Q: What surface does this binder cover? The target is tritrans,polycis-undecaprenyl-diphosphate synthase (geranylgeranyl-diphosphate specific) from Candidatus Altarchaeales, possibly a single domain of it.

Target sequence: MHIAITPDGNRRYAKKKGKGFEEAYAIGMNKFRDFVEWCSDLNVEGVTAYALSLENIQNRGAAELEVLSKILIKEIDKTINDERIHKNEVCVKVCGNLNEVKSKKFVEKLKELEDATAKYSKHKVNLAVAYGGRQEIIEVIKKFKNSSEEVNEENVRNKLLVKEYPDVFIRTGAHRISNFLLWQTAYSEIYFVDKLWPELEKDDLIKIIGDYNKTKRNFGK

Starting minibinder, 67 residues: GILERLLEYLEIFADFIEKVKGDPEAYELKLEEFKEFHDFNAEAIEDPKDKAEFIRVYRALEAALLQ

A model of the two together, with the target as the first chain:
């Protein structure tokens, strides 16, 4: 099983709790580290997470992005040092348009996370950073224009930044796809959870997986 | 500590605002973002001495930007 997750609502949750900007992202990253552990406990093979959209990079102020980069560098260090990622043998891969990321130090830290986990193969996490689904499809089209390869689903898949097709798509904090995995989610079961990301609990994930498994069995009738 | 990082973040905002002084629309927008960042974090600071220092530094930076 592969799960796509769009974790939204960190800043709204932090405001509701009287927490600052740095804490908003720390809370969200703590929940993400917990979520990855829950997936490992439930034998979910892989996760693709919408960590930072291309729209966020293009539309946010340069000062805010610089501050966010410094915060995320710290949170990635916490992730590298989190024993759960190593005990559960989680391989982390960063997927996206990293040339759009202005902070060289942030890009280097993302590569450090990849390198620290590259030896693992039990579970996989794709972090979508500077990612846009429409942009991904456009880049595939451009690659075919410069190729003699046949246009078919296999050759499209091999040119995608994210090659996994999620069984389940989960979004918190809103009711929309937001340009995430547009090609890959064509047959995904989609769950919009009426919670902010920091409010998600393991029982929510257990219920979603249970519902997915029931739907899959019922299609066999 | 957290205060030292928050003060660094204020300085980052001020530096970017200085870079756009020649564009009145961008400058006003960046000043609004700076105020929003300040207010969001100031409300969350629990230690009264740290809160006062954060607000004081923000006011000094804002004054320098406004001339």
């Amino acid at each position: 099983m592969h799960i796509a997750i769009t974790p939204d609502g960190n800043r709204r949750y932090a405001k509701k709790k009287g927490k600052g900007f740095e804490e908003a992202y720390a809370i969200g990253m703590n929940k993400f580290r917990d979520f990855v552990e829950w997936c490992s406990d439930l034998n979910v093979e892989g996760v693709t997470a919408y960590a930072l959209s291309l729209e966020n990079i293009q539309n946010r102020g340069a000062a805010e992005l610089e501050v966010l980069s410094k915060i995320l560098i710290k949170e990635i260090d916490k992730t590298i040092n989190d024993e759960r990622i190593h005990k559960n043998e989680v391989c982390v891969k960063v997927c996206g348009n990293l040339n759009e990321v202005k902070s060289k130090k942030f890009v280097e830290k993302l590569k450090e996370l990849e390198d620290a986990t590259a030896k693992y193969s039990k579970h996989k996490v794709n972090l979508a950073v500077a990612y846009g689904g429409r942009q991904e499809i456009i880049e595939v089209i451009k690659k075919f224009k410069n190729s003699s390869e046949e246009v078919n689903e296999e050759n499209v898949r091999n040119k995608l930044l994210v090659k996994e097709y999620p069984d389940v798509f989960i979004r918190t904090g809103a009711h929309r796809i937001s340009n995430f995995l547009l090609w890959q989610t064509a047959y995904s079961e989609i769950y919009f959870v009426d919670k902010l990301w920091p409010e998600l609990e393991k029982d929510d994930l257990i219920k979603i997986i249970g519902d997915y498994n029931k739907t899959k069995r019922n299609f066999g009738k | 500590g957290i205060l030292e990082r928050l003060l660094e973040y204020l300085e980052i905002f001020a530096d970017f605002i200085e870079k756009v002084k020649g564009d009145p629309e961008a400058y006003e927008l960046k000043l609004e973002e700076f105020k929003e960042f300040h207010d969001f974090n100031a409300e969350a600071i629990e230690d009264p001495k740290d809160k006062a220092e954060f607000i004081r530094v923000y006011r000094a930076l804002e004054a320098a930007l406004l001339q």

A: Two binder helices cover two stretches of target helix and loop, roughly R11 to A24 and N59 to K74, where nonpolar F21, V67 and I71 lie among charged side chains. All structures and outcomes here are computed predictions, not measurements.

Q: If the binder's first helix carried Y9→L, would it lose grip on the target?

A: Yes, its predicted grip loosens greatly. Y9 hydrogen-bonds to target E22 and rests against V67, K70 and I71. Leucine lacks both the reach and the hydroxyl, and the binder can no longer be placed reliably.

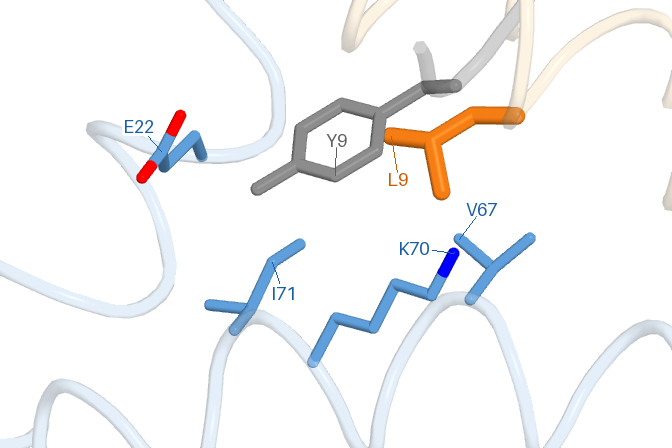
Y9→L beside target E22, V67, K70 and I71, with the old side chain gray, the new one orange and target residues blue. Only one of the repeated predictions is pictured each time, with dashes for its possible hydrogen bonds; the discussion ignores those that don't recur across predictions.

Q: Would you expect Y9→W to destabilise the complex?

A: Yes, severely, in the prediction, and the binder's position is again uncertain. Since a larger ring also fails, the site probably favors tyrosine's particular shape and hydroxyl. The start remains the working design.

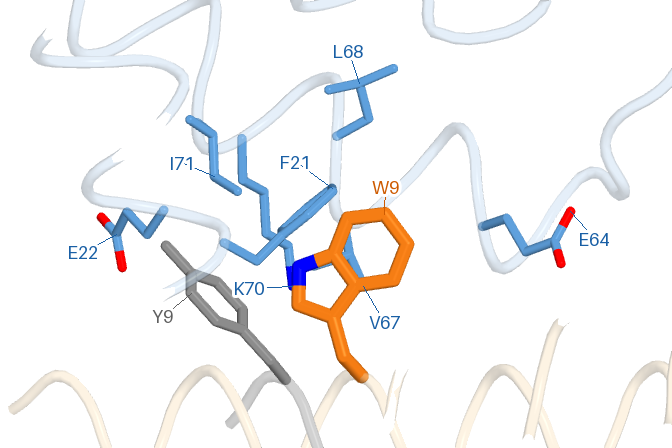
Y9→W among target F21, E22, V67, K70 and I71.

Q: Tell me whether I2→R/K30→N affects binding.

A: It seems to: predicted binding improves greatly, and this becomes the working design. On the first helix, I2 only grazes target E22, whereas R2 forms a salt bridge with E23. On the second, K30 skims target G61 and A62, whereas N30 sits against G61 and hydrogen-bonds to the backbone of A62 and A63. Binder L29 and E33 also pick up contacts with G61. The swaps come together, so neither earns the credit alone.

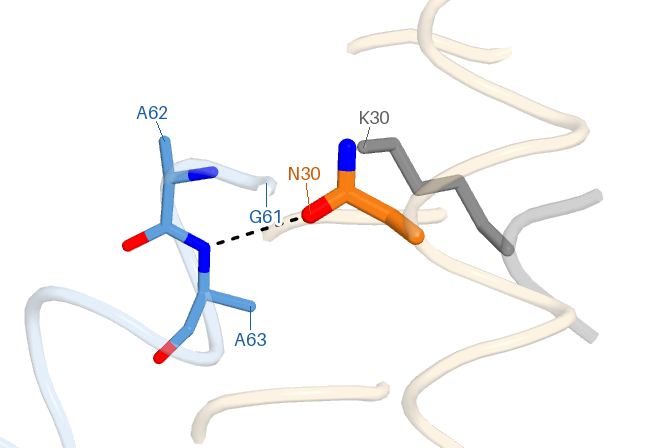
K30→N beside target G61, A62 and A63.

Q: Is F40→Y, on the second helix, a gain or a loss?

A: A large predicted loss. F40 lies against target R11, A14, K15, K19 and G20. Tyrosine hydrogen-bonds to the R11 backbone and touches F21, but leaves A14 and K19. Accommodating the hydroxyl may pull the ring out of a better fit.

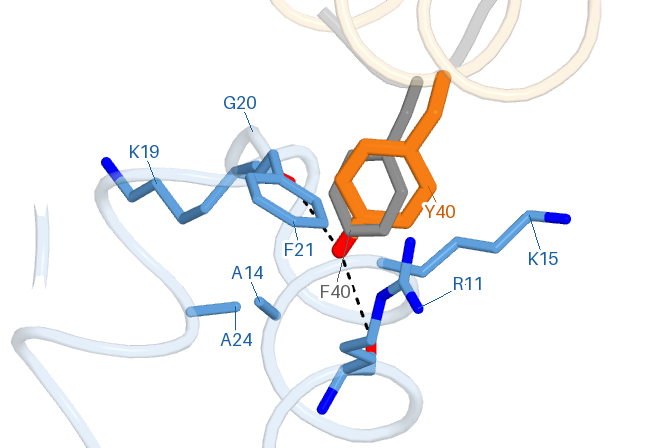
F40→Y with target R11, A14, K15, K19, G20 and F21.

Q: Would the binder lose grip with F40→W?

A: No, its modelled grip tightens, and W40 joins the working design. Tryptophan keeps target R11, K15 and G20, gives up A14, reaches F21 and A24, and hydrogen-bonds to the K19 backbone. A broad ring with its own donor seems well suited to this junction of helix and loop.

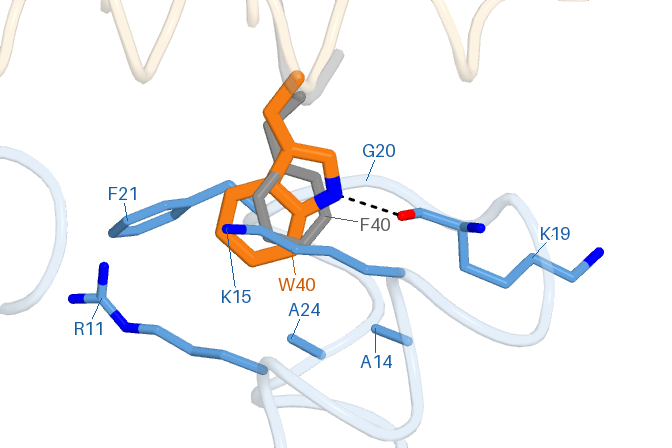
F40→W with target R11, K15, K19, G20, F21 and A24.

Q: Would you expect L29→F, also on the second helix, to destabilise the complex?

A: Yes, the complex is predicted to be far less stable. L29 touches target G61, but phenylalanine finds no lasting partner, and binder N30 slips off G61 too. The ring may be too bulky beside this loop.

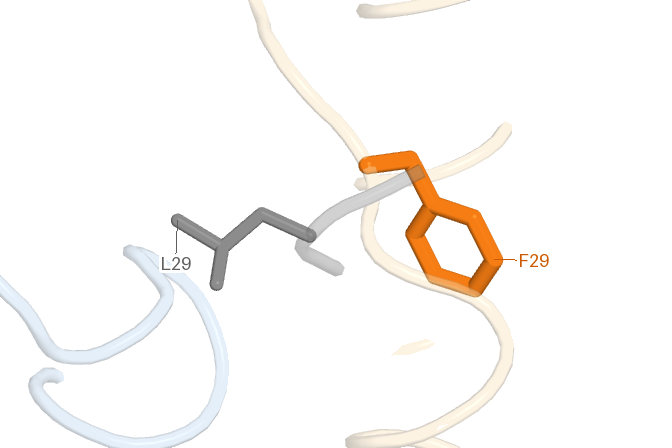
L29→F, with the old binder laid onto the new pose and no target residue near enough to draw.

Q: Does W40→N/A44→E affect binding?

A: Predicted binding weakens sharply, with no dependable placement of the binder. Asparagine removes the broad ring, while glutamate puts a charge where A44, on the second helix, meets target K19. This design cannot separate their effects.

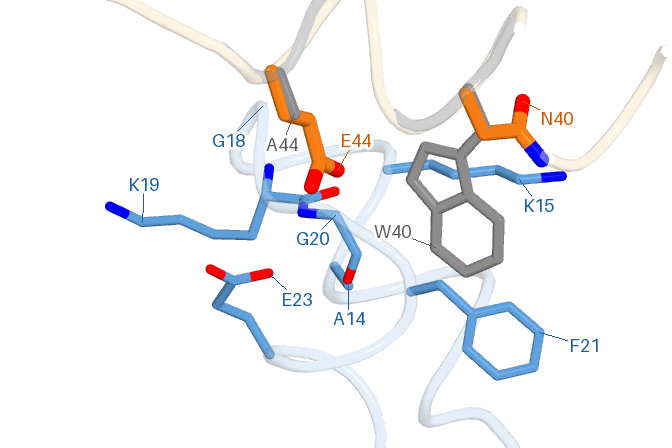
W40→N/A44→E laid onto the earlier design's pose, near target K15, G18, K19, G20 and F21.

Q: Is W40→H a gain or a loss?

A: A heavy loss in the prediction, leaving it unclear how the binder sits. Histidine can donate a hydrogen bond too, but its smaller, more polar ring probably cannot cover the surface W40 spans between target R11 and A24.

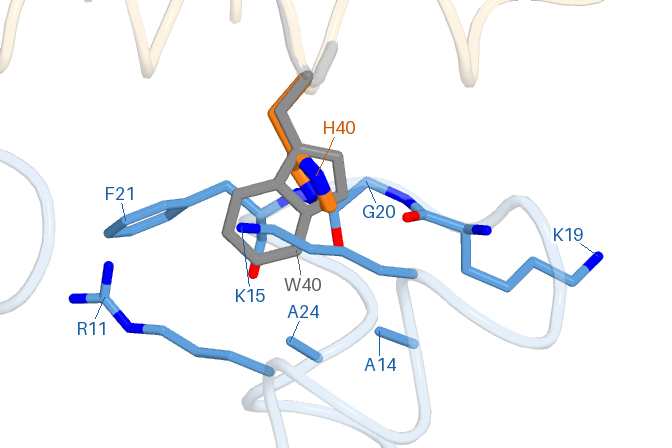
W40→H laid onto the earlier design's pose, near target R11, K15, K19, F21 and A24.

Q: If the first helix carried I12→W, would the binder lose grip?

A: Yes, its expected grip is far looser, and no clear arrangement emerges. I12 fits against E66, V67 and K70 on the target helix, where there is probably too little room for tryptophan.

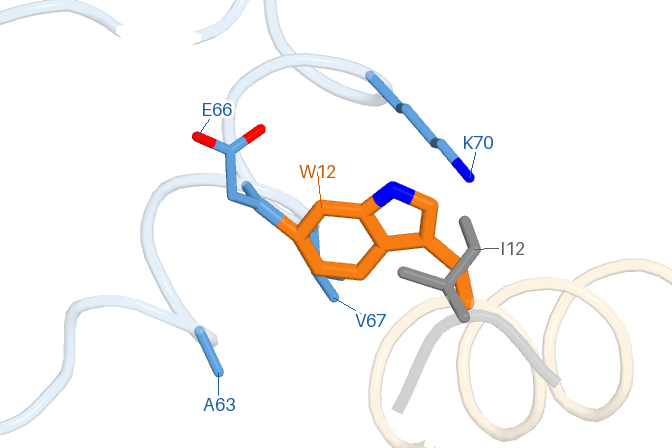
I12→W beside target A63, E66, V67 and K70.

Q: Would E33→K, on the second helix, destabilise the complex?

A: No, predicted stability stays about the same, so the working design keeps E33. Glutamate hydrogen-bonds to the target's G61 backbone but lies against the like-charged E64. Lysine leaves both and leans on R60. Relieving the repulsion may offset the lost bond.

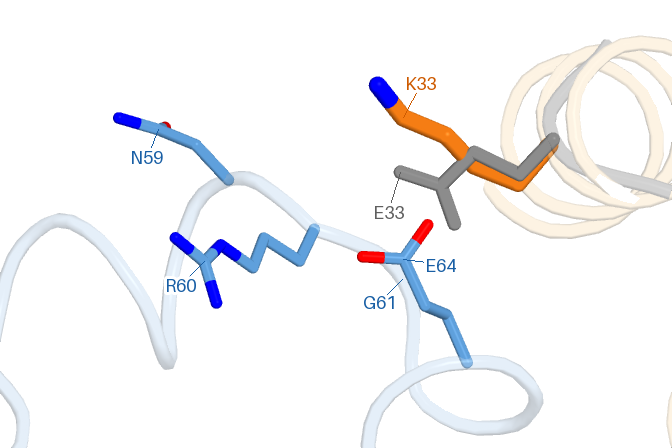
E33→K near target N59, R60, G61 and E64.

Q: Tell me whether A44→E alone affects binding.

A: It seems to: computed binding weakens greatly. Alanine touches only target K19, while glutamate spreads across G18, K19 and G20. Binder E36 gains a salt bridge to target R11, though binder F16 loses E66. These contacts don't explain the drop, but crowding a charge against the loop backbone could be costly.

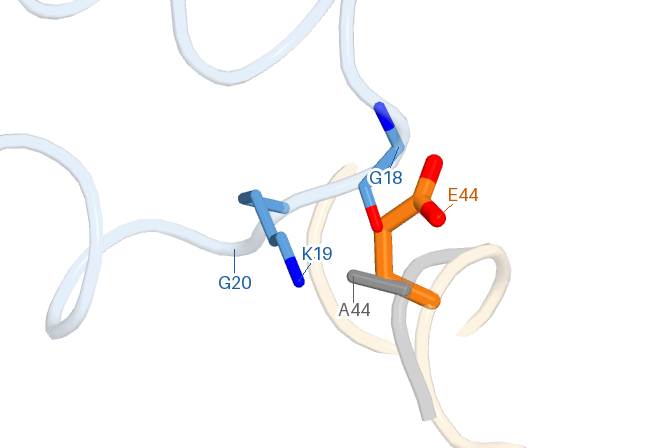
A44→E beside target G18, K19 and G20.

Q: Is F13→T/W40→F a gain or a loss?

A: A large predicted loss, with no trustworthy binding position. Threonine removes the first-helix ring that covers target A63, E64 and V67, and F40 cannot make tryptophan's hydrogen bond to K19. F40 already ranks below W40, but the share due to T13 is unknown.

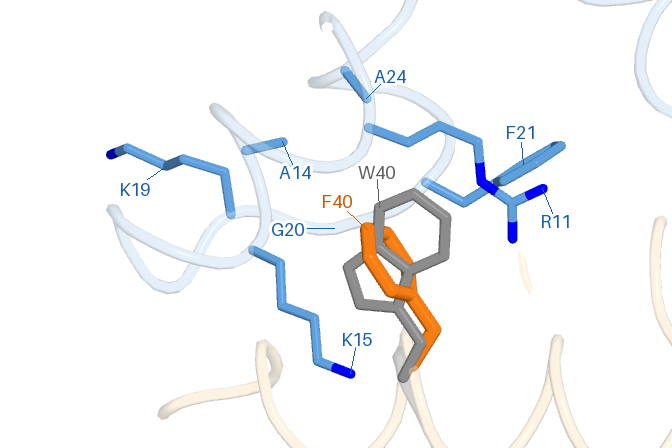
W40→F with target R11, K15, K19, G20, F21 and A24.

Q: Would the binder lose grip with N41→Q on the second helix?

A: Yes, its modelled grip loosens greatly. Both amides hydrogen-bond to the target's F21 backbone, and the only contact lost is between binder F16 and target E66. That leaves the size of the drop unexplained, although the longer side chain may shift the binder.

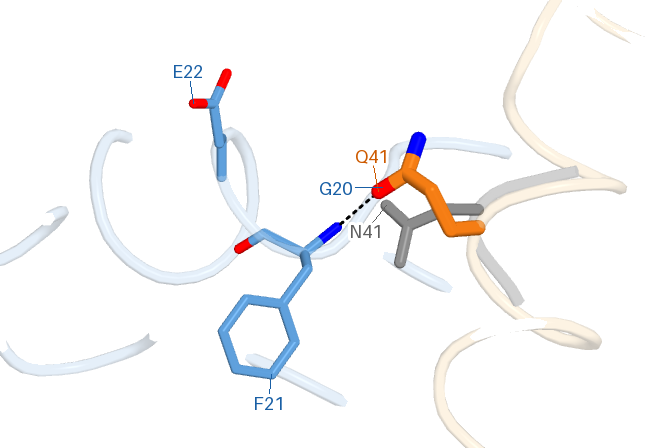
N41→Q beside target G20, F21 and E22.

Q: Would you expect F16→I, on the first helix, to destabilise the complex?

A: No, the complex is predicted to be more stable, and I16 enters the working design. Isoleucine meets the same target residues, A62, A63 and E66, while binder E8 and Y9 lose their contacts with target K70. The contacts give no clear reason, but a compact side chain may sit better against the alanines.

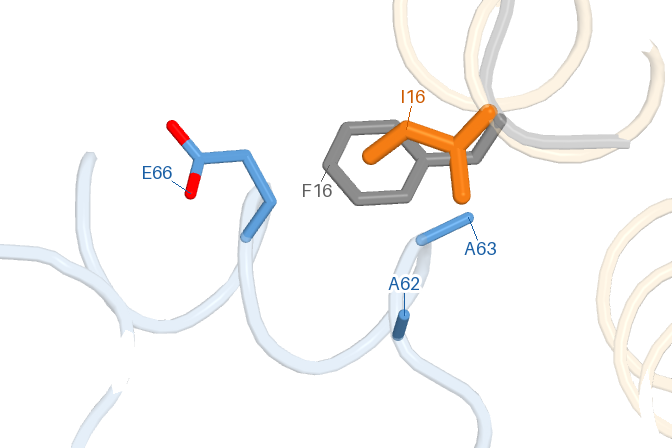
F16→I beside target A62, A63 and E66.

Q: With I16 in place, does L29→F affect binding?

A: Predicted binding again weakens sharply. L29 now touches target R60 and G61, and phenylalanine keeps only G61. Binder E8 regains its salt bridge with target K70 without rescuing the design. Losses in both backgrounds suggest that this loop prefers leucine's shape.

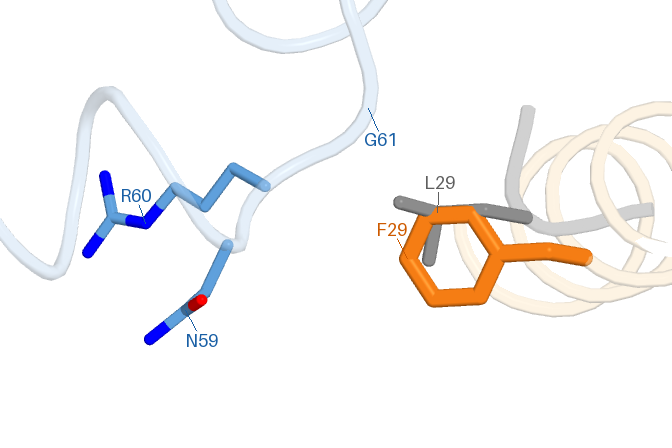
L29→F near target N59, R60 and G61.

Q: Is F13→L a gain or a loss?

A: A predicted loss, though milder than the others. Leucine holds on to target A63 and V67 but no longer reaches E64, so the ring's extra coverage probably matters.

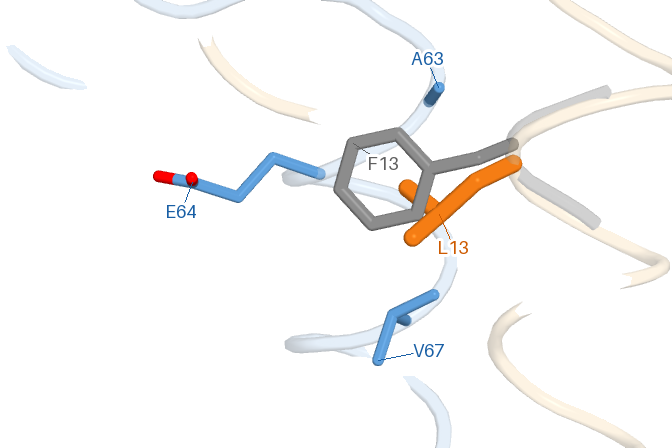
F13→L beside target A63, E64 and V67.

Q: Which design ranks highest overall?

A: The one carrying I2→R/F16→I/K30→N/F40→W. Its interface is confidently modelled, and its predicted binding is far better than the start's.

Final sequence: GRLERLLEYLEIFADIIEKVKGDPEAYELNLEEFKEFHDWNAEAIEDPKDKAEFIRVYRALEAALLQ

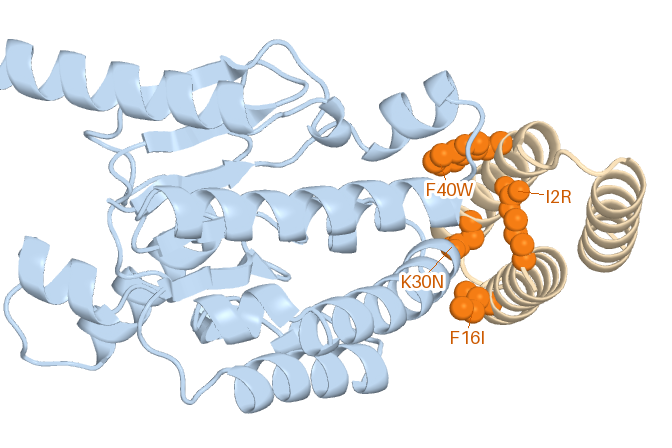
The whole final complex, with the target pale blue, the binder pale orange and side chains that differ from the start as orange spheres.

Q: What does this target want from a binder?

A: On the binder's first helix, the predictions favor tyrosine at 9, hydrogen-bonding to target E22 and K74 while covering V67 and I71. They favor phenylalanine at 13 and compact isoleucines at 12 and 16, along the target helix from A62 to K70. Arginines at 2 and 5 pair with target E23 and E22, though neither is tested alone.

On the second helix, they favor leucine at 29 and, in company with R2, asparagine at 30 beside the target's G61 loop. Tryptophan at 40, asparagine at 41 and alanine at 44 suit target K19 to F21, where the hydrogen bonds go to backbone. Position 33 tolerates glutamate or lysine.

They disfavor tryptophan at 9 or 12, leucine at 9 or 13, phenylalanine at 29, tyrosine or histidine at 40, glutamine at 41 and glutamate at 44. Side-chain fit appears to matter more than simply adding contacts.